# Side-chain replacements in a minibinder against a DsrE/DsrF-like protein

The target, a DsrE/DsrF-like family protein from Pseudomonadota: MRSFLRNAVVLPVLVSAAMTVSNAWSAEPTLGPVVPNFGPVMAPPAGSFNLDPNVHYKVSMDMYTTPDFPGDQNRHLTSAARFLNMHARNGIPAENIEFALIVHGKAAKDLLTDEAYEERYNEPNPNTALLEELHAANVPIYLCSQTAAFRGMAPEEFSPTVTMSLSAMTAHVRLQQEGYTLVPF

The starting design, a 91-residue minibinder: SPYTKGYRISEKHVKKWKANAELWENDPEGVELFSIKEELYQKQKAIVKEAEKNGGIFTEDQEEEMKLLFRLFFSTVIKLENVVYDDKGFS

Computed backbone of the complex, before any changes:
Amino acid sequence: MRSFLRNAVVLPVLVSAAMTVSNAWSAEPTLGPVVPNFGPVMAPPAGSFNLDPNVHYKVSMDMYTTPDFPGDQNRHLTSAARFLNMHARNGIPAENIEFALIVHGKAAKDLLTDEAYEERYNEPNPNTALLEELHAANVPIYLCSQTAAFRGMAPEEFSPTVTMSLSAMTAHVRLQQEGYTLVPF
Amino acid sequence: SPYTKGYRISEKHVKKWKANAELWENDPEGVELFSIKEELYQKQKAIVKEAEKNGGIFTEDQEEEMKLLFRLFFSTVIKLENVVYDDKGFS
Repeated sequence: MRSFLRNAVVLPVLVSAAMTVSNAWSAEPTLGPVVPNFGPVMAPPAGSFNLDPNVHYKVSMDMYTTPDFPGDQNRHLTSAARFLNMHARNGIPAENIEFALIVHGKAAKDLLTDEAYEERYNEPNPNTALLEELHAANVPIYLCSQTAAFRGMAPEEFSPTVTMSLSAMTAHVRLQQEGYTLVPF
Repeated sequence: SPYTKGYRISEKHVKKWKANAELWENDPEGVELFSIKEELYQKQKAIVKEAEKNGGIFTEDQEEEMKLLFRLFFSTVIKLENVVYDDKGFS
């Protein structure tokens, strides 16, 4: 019968309860700041590996899976947002992070415009707002042109946040040659 | 629509896969997924027809079933697309 709403009697207890509740395992996730409305992150425990703010992160992520249901967001897009937000919240300037997504296979549909997605799956693309925020955060999103062609998806059916690549392999090779580290998630 | 918003399966999605049978008819998994997709559509269609007897208003149980059938139908469509567009070499 804990805090009846910080109501009258227990204001000093609220400070104590907040400290107890807000310890690492009870903190609420936060969104932003780099991707303002997505990418929920938790505060790390005290003594976690300390980040050097002068480290430059060049990250690529291979996005090839899709959710089972058309109304669900793609977790790789969310993971990109989480990476940017968690580093910014822990002392790494956003300008020190270059994050690229390389998209192929089943995941191609998650890059469609709302119109093209609704034509196929009877609802707008659940990823549209996240794609726009990733683009505004300077995350390039490369789509394998071979995947699009073999799946019968015309280039104009994709979000304007997407850049077509000759292939996913081509994009990966070029980014590796430019010093990007592939994250295996 | 007088029905639950966004959960009714459009006939165009059914017709699209029927008209393009060459995409799935020679793959046993494709045939099975198409059959499941058709069964789900027919179940939803039956609920719509029954709701028409009640002025086009779904009961609470019918709304829940319509939502489930919609999700399963398009999940099956995604699975069918992934069978049909085997792009293992285009990763």

The target site comprised a loop carrying D68, F69 and P70, a stretch from E118 to N122, residues H104, K106 and K109, and a helix bearing Q146, T147, F150 and R151. The binder met it with its first and third helices and its C-terminal loop. All complexes described here were modelled, and all binding outcomes are predictions drawn from those models, not measurements.

Each round tested replacements in the parent sequence, the best design up to that point.

## The third helix

In round 1, F74L/N82A was predicted to bind much more weakly than the starting design. The binder's F74 had rested against target P70, Y121 and N122, while its N82 lay against K106 and hydrogen-bonded to R151. Leucine offers less flat surface than phenylalanine, and alanine has no side-chain hydrogen bond to give. The variant could not be placed reliably, and either loss may have been responsible.

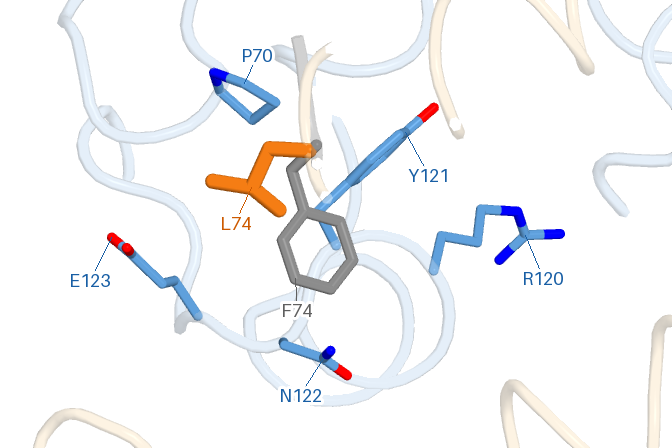
F74L near target P70, Y121 and N122, with the old side chain in gray, the new one in orange and target residues in blue. Each close-up shows one of several predicted models, with close polar atoms joined by dashes; a bond that most other predictions lack is treated as absent in the text.

Predicted affinity fell sharply in round 2, with F70W/E81V. Binder F70 had touched target N122, and E81 had both leaned on and hydrogen-bonded to target Y121. Valine cannot accept that bond and tryptophan needs more room, but no dependable binding mode emerged to distinguish these explanations.

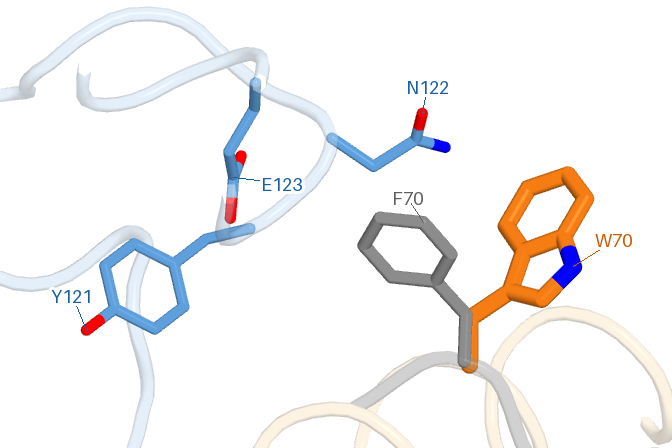
F70W, laid onto the earlier pose, near target Y121, N122 and E123.

## The first helix and the following loop

Round 3 introduced I9R/N26G, and predicted binding was much stronger. Binder I9 had made no lasting contact, whereas R9 lay along target E119 and N122, forming a salt bridge with the former and a hydrogen bond with the latter. A long, positive side chain suits this acidic patch and plausibly explains the gain, although the loop replacement N26G, which stayed off the target, was not tested separately. Binder I78 and K79 also reached target D68, while R8 and F70 lost contacts with N122. This variant became the parent sequence.

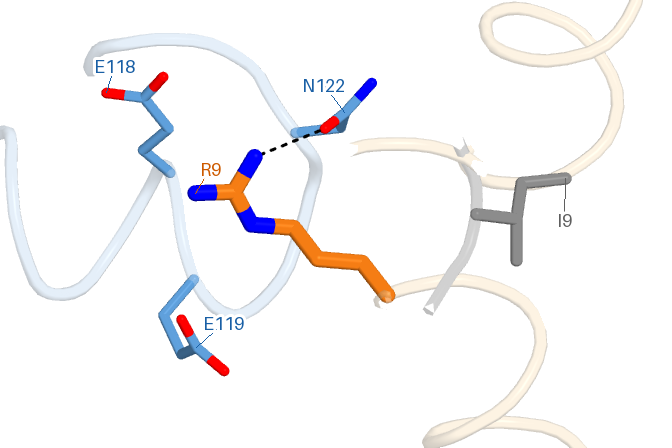
I9R, with the old binder laid onto the new pose, beside target E118, E119 and N122.

With E22H/E25Q, in round 4, the modelled interface deteriorated markedly. Neither loop position held the target before or after. Nevertheless, binder R9 lost its salt bridge and its hold on N122, and binder K16 came close to the like-charged target R120. The contacts do not explain how the loop produced these changes.

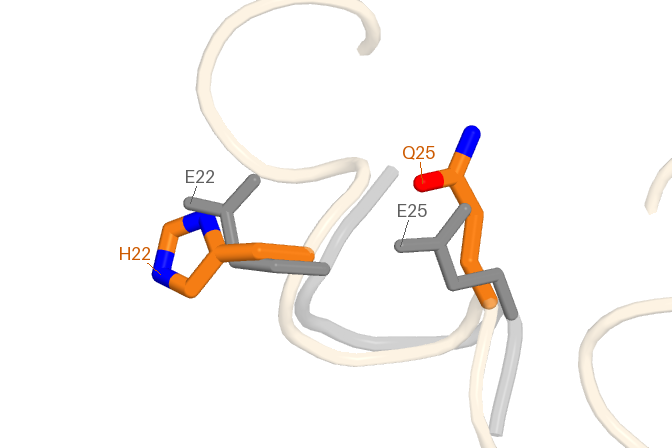
E22H/E25Q, with no target residue close enough to be drawn.

## Contacts around Y121 and the ends of the site

S75V/F90N, tested in round 5, gave a far lower predicted affinity. Binder S75 had hydrogen-bonded to the backbone of target D68 and touched F69, while binder F90 lay against F150 and bonded to T147 through its backbone. The replacements removed a hydroxyl and an aromatic ring, either of which may have mattered, and the variant's placement was uncertain.

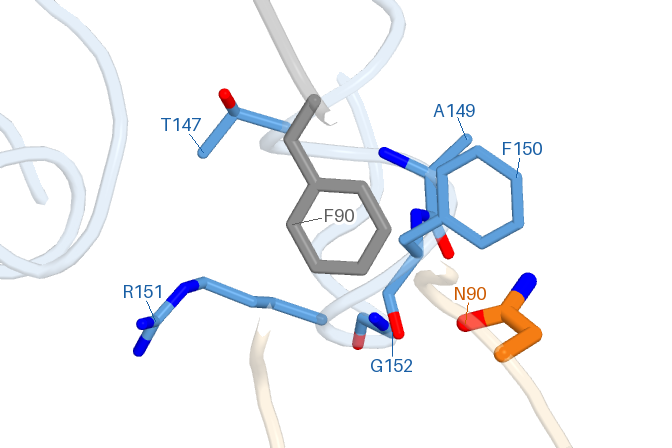
F90N, laid onto the earlier pose, near target T147, F150 and R151.

Round 6 paired F74H/V77W, and the design was predicted to bind far more weakly. Binder F74 had covered target R120, Y121 and N122, whereas V77 only grazed R120 and Y121. A smaller, more polar ring at 74 may have covered this surface poorly, or tryptophan may have crowded it. No trustworthy complex was obtained.

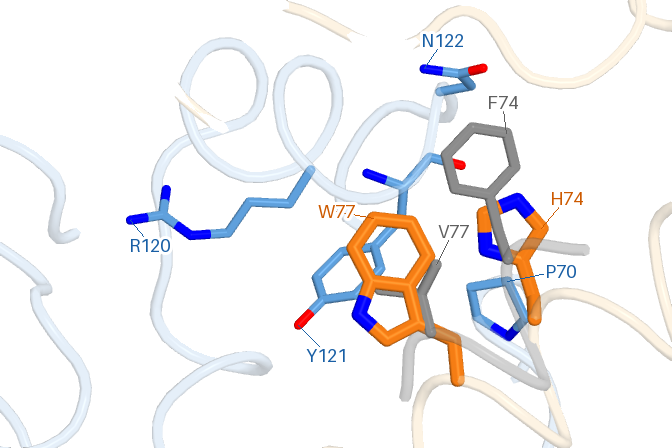
F74H/V77W near target P70, R120, Y121 and N122.

Predicted binding was much weaker for K12H/E81M in round 7. Binder K12 had formed a salt bridge with target E119, which a mostly neutral histidine would hardly sustain. Methionine matches glutamate in length but is a poor acceptor for the hydrogen bond with target Y121. These remain inferences, since the model found no convincing orientation.

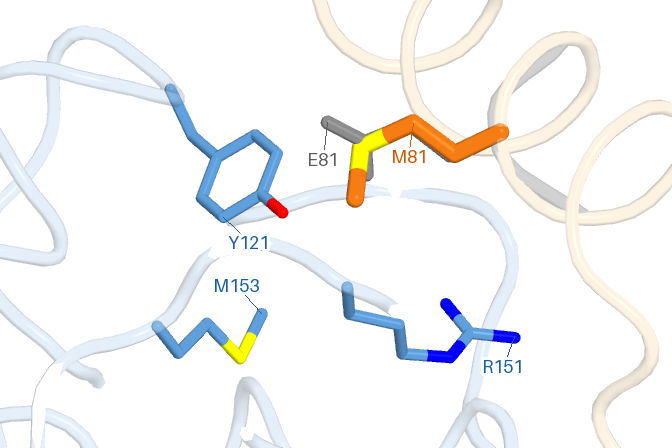
E81M, laid onto the earlier pose, near target Y121, R151 and M153.

In round 8, R9I/S91P lowered predicted affinity greatly. Restoring isoleucine removed the bonds from binder position 9 to target E119 and N122. The terminal S91 had hydrogen-bonded to target H104 and, through its backbone, to S167, A168 and M169. Proline, which lacks both the hydroxyl and the backbone NH, settled against Q146, T147 and F150 instead, and the binder shifted. Polar attachments were thus lost at both ends of the site.

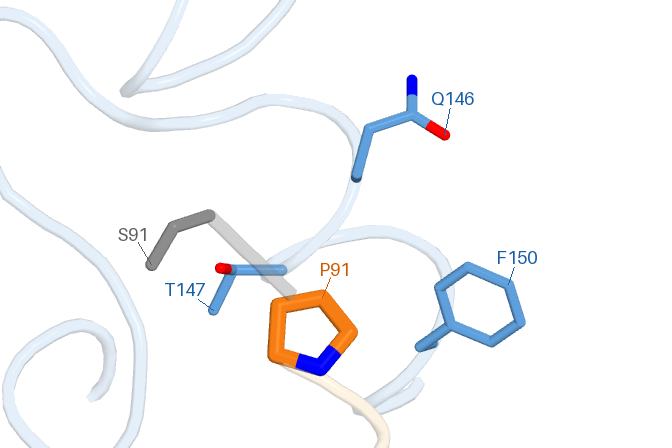
S91P, with the old binder laid onto the new pose, near target Q146, T147 and F150.

The modelled interface deteriorated severely with F70Y/E81D in round 9. Binder Y70 gained a hydrogen bond to target N122, which phenylalanine had only brushed, but R9 lost its bonds to both N122 and E119. The shorter D81 kept the hydrogen bond to target Y121 without resting against that residue. The new bond apparently did not compensate for these losses.

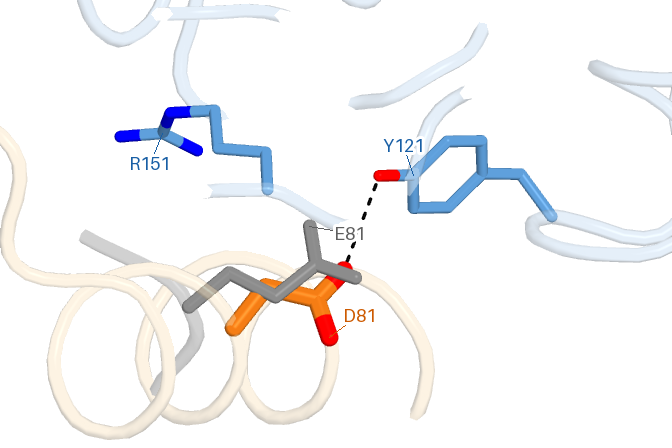
E81D near target Y121 and R151.

## The third helix and the C-terminal loop

Round 10 tested K79Y/F90V, for which predicted binding was far weaker. Binder K79 had lain against the acidic target D68, and tyrosine found no stable partner there. V90 still touched target F150 and reached Q146, but lost the backbone bond to T147. The binder moved, bringing its F73 onto Y121 and N122 while R9 lost its salt bridge and hydrogen bond.

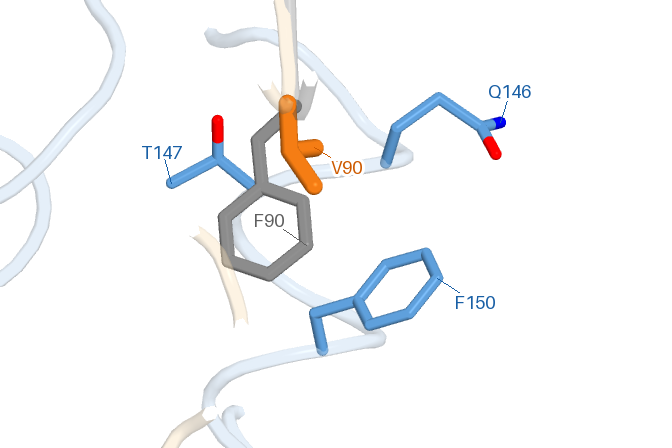
F90V near target Q146, T147 and F150.

For S75A/Y85E, in round 11, predicted affinity fell steeply. Alanine removed the hydroxyl that had bonded to the target's D68 backbone. Binder Y85 had lain against target F150 and R151, with a backbone bond to the latter. Glutamate might have paired with that arginine, but it lacks a ring to spread over these side chains, and no credible complex resulted.

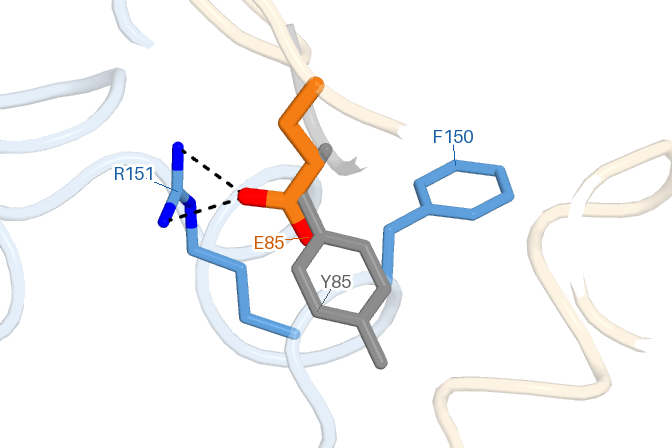
Y85E near target F150 and R151.

E81D/D87I was predicted to bind much more weakly in round 12. Binder D81 again kept the hydrogen bond to target Y121 but lost the close packing, and I87 gave up the contact that aspartate had made with target G105. Binder N82 regained its bond to R151, yet R9 released E119 and N122. Together with round 9, this suggested that the length of E81 mattered as well as its carboxylate.

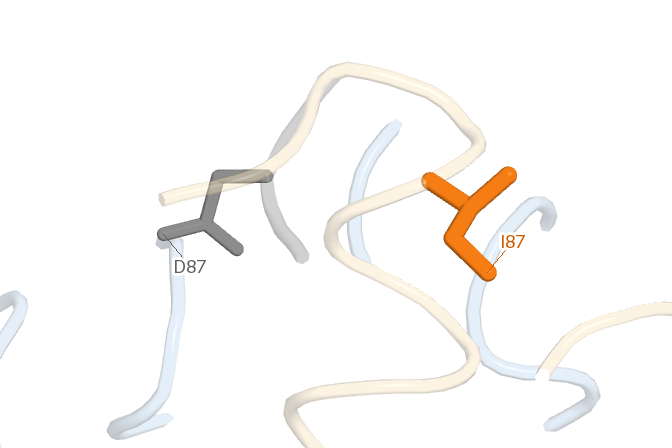
D87I, with the old binder laid onto the new pose and no target residue close enough to be drawn.

In round 13, S75V/Y85Q left predicted affinity far lower. The binder again lacked both the hydroxyl facing target D68 and the ring facing F150 and R151, and its position was unresolved. Neutral glutamine fared like glutamate, so negative charge at 85 was unlikely to be the sole problem in round 11.

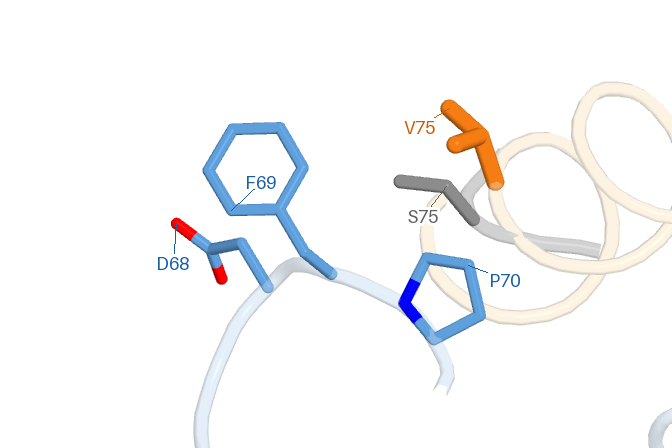
S75V near target D68, F69 and P70.

## The acidic patch, the D68 loop and outlying positions

Round 14 brought R9K/K12Y, and predicted binding was essentially unchanged, so the parent sequence was retained. Binder K9 hydrogen-bonded to the backbone of target E118 and stayed against N122, Y12 had no persistent partner, and N82 bonded to R151. Both salt bridges to E119 were gone, so neither was indispensable in this combination. By inference, E81M was the likelier cause of the decline in round 7.

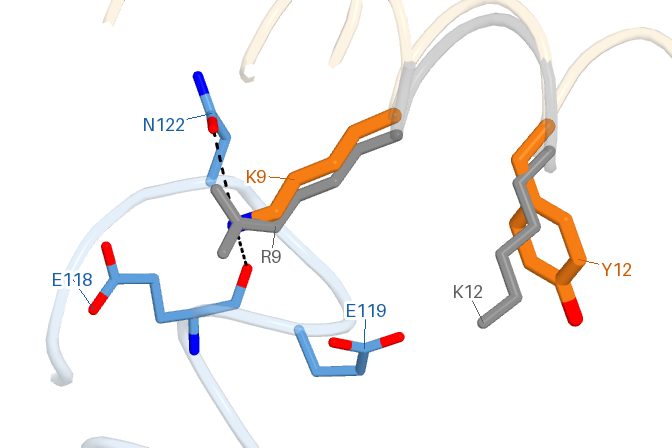
R9K/K12Y near target E118, E119 and N122.

With S75V/D86G, in round 15, predicted binding was weaker, though the drop was smaller than for the other S75V pairs. Binder V75 lost the hydrogen bond and only skimmed target D68 and F69. G86 made faint contact with K106 and R151, where aspartate had made no regular contact. Binder R71 and F74 gained contacts with target P70, but R9 lost its grip on E119 and N122. The result again pointed to the serine hydroxyl, without isolating it.

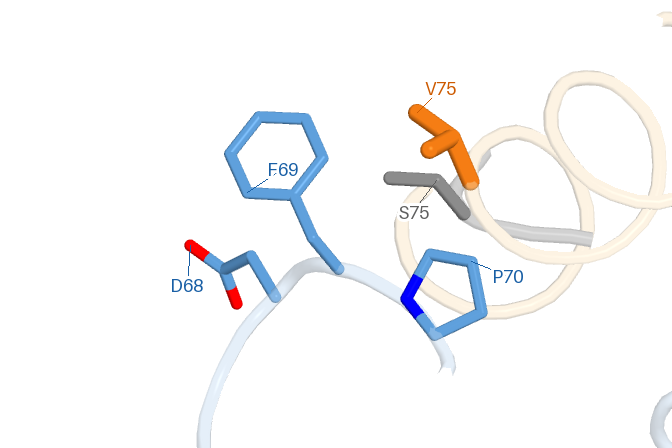
S75V beside target D68, F69 and P70.

Predicted affinity rose in round 16, with A21P/E32R. Binder position 21, in a loop, and position 32, in the second helix, had no sustained contact with the target before or after. The only contact gained was the hydrogen bond from binder N82 to target R151, which had also appeared in rounds 12 and 14 without benefit overall. Proline may have stiffened the loop, but the contacts do not account for the improvement. Both replacements were kept.

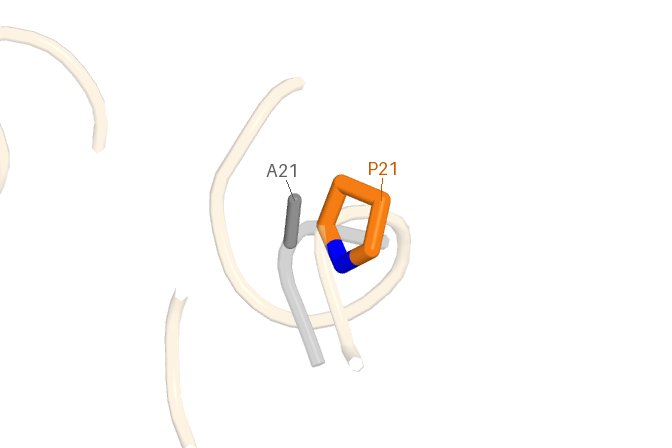
A21P, with no target residue close enough to be drawn.

## The interface as a whole

The best design carried I9R/A21P/N26G/E32R: SPYTKGYRRSEKHVKKWKANPELWEGDPEGVRLFSIKEELYQKQKAIVKEAEKNGGIFTEDQEEEMKLLFRLFFSTVIKLENVVYDDKGFS

It was predicted to bind much more tightly than the starting design, and its interface was modelled with confidence. Of the four new residues, only R9 contacted the target, now forming salt bridges with both E118 and E119.

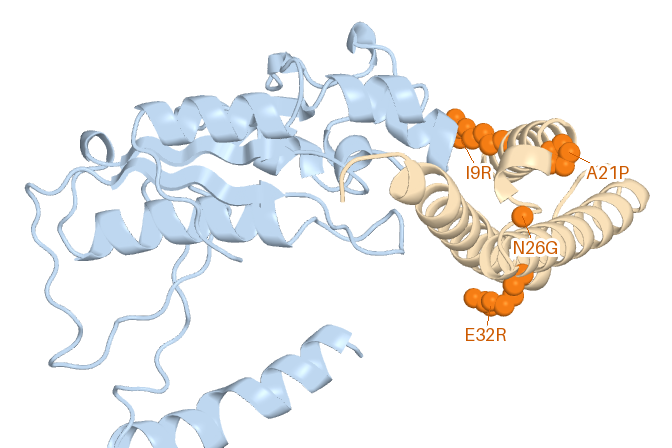
The final complex, with the target in pale blue, the binder in pale orange and the side chains that differ from the start as orange spheres.

The predictions favor a long, basic side chain at binder position 9, facing target E118, E119 and N122. Arginine served, and lysine was comparable when paired with Y12. Along the third helix, they favor phenylalanine at 74 over target R120 to N122, a small hydroxyl at 75 for the D68 backbone, and a full-length glutamate at 81 for Y121. They also favor keeping K79 beside D68, the polar N82 beside K106 and R151, aromatic residues at 85 and 90 near the helix bearing Q146 and F150, and serine at the terminus. Binder I78, against P70, K109 and Y121, was never varied.

Because replacements came in pairs, these preferences are inferences. The predictions argue against nonpolar residues at 9, 75 or 81, against shortening E81, and against giving up the rings at 74, 85 and 90. They also caution against treating positions outside the interface as neutral, since replacements there moved predicted binding in both directions.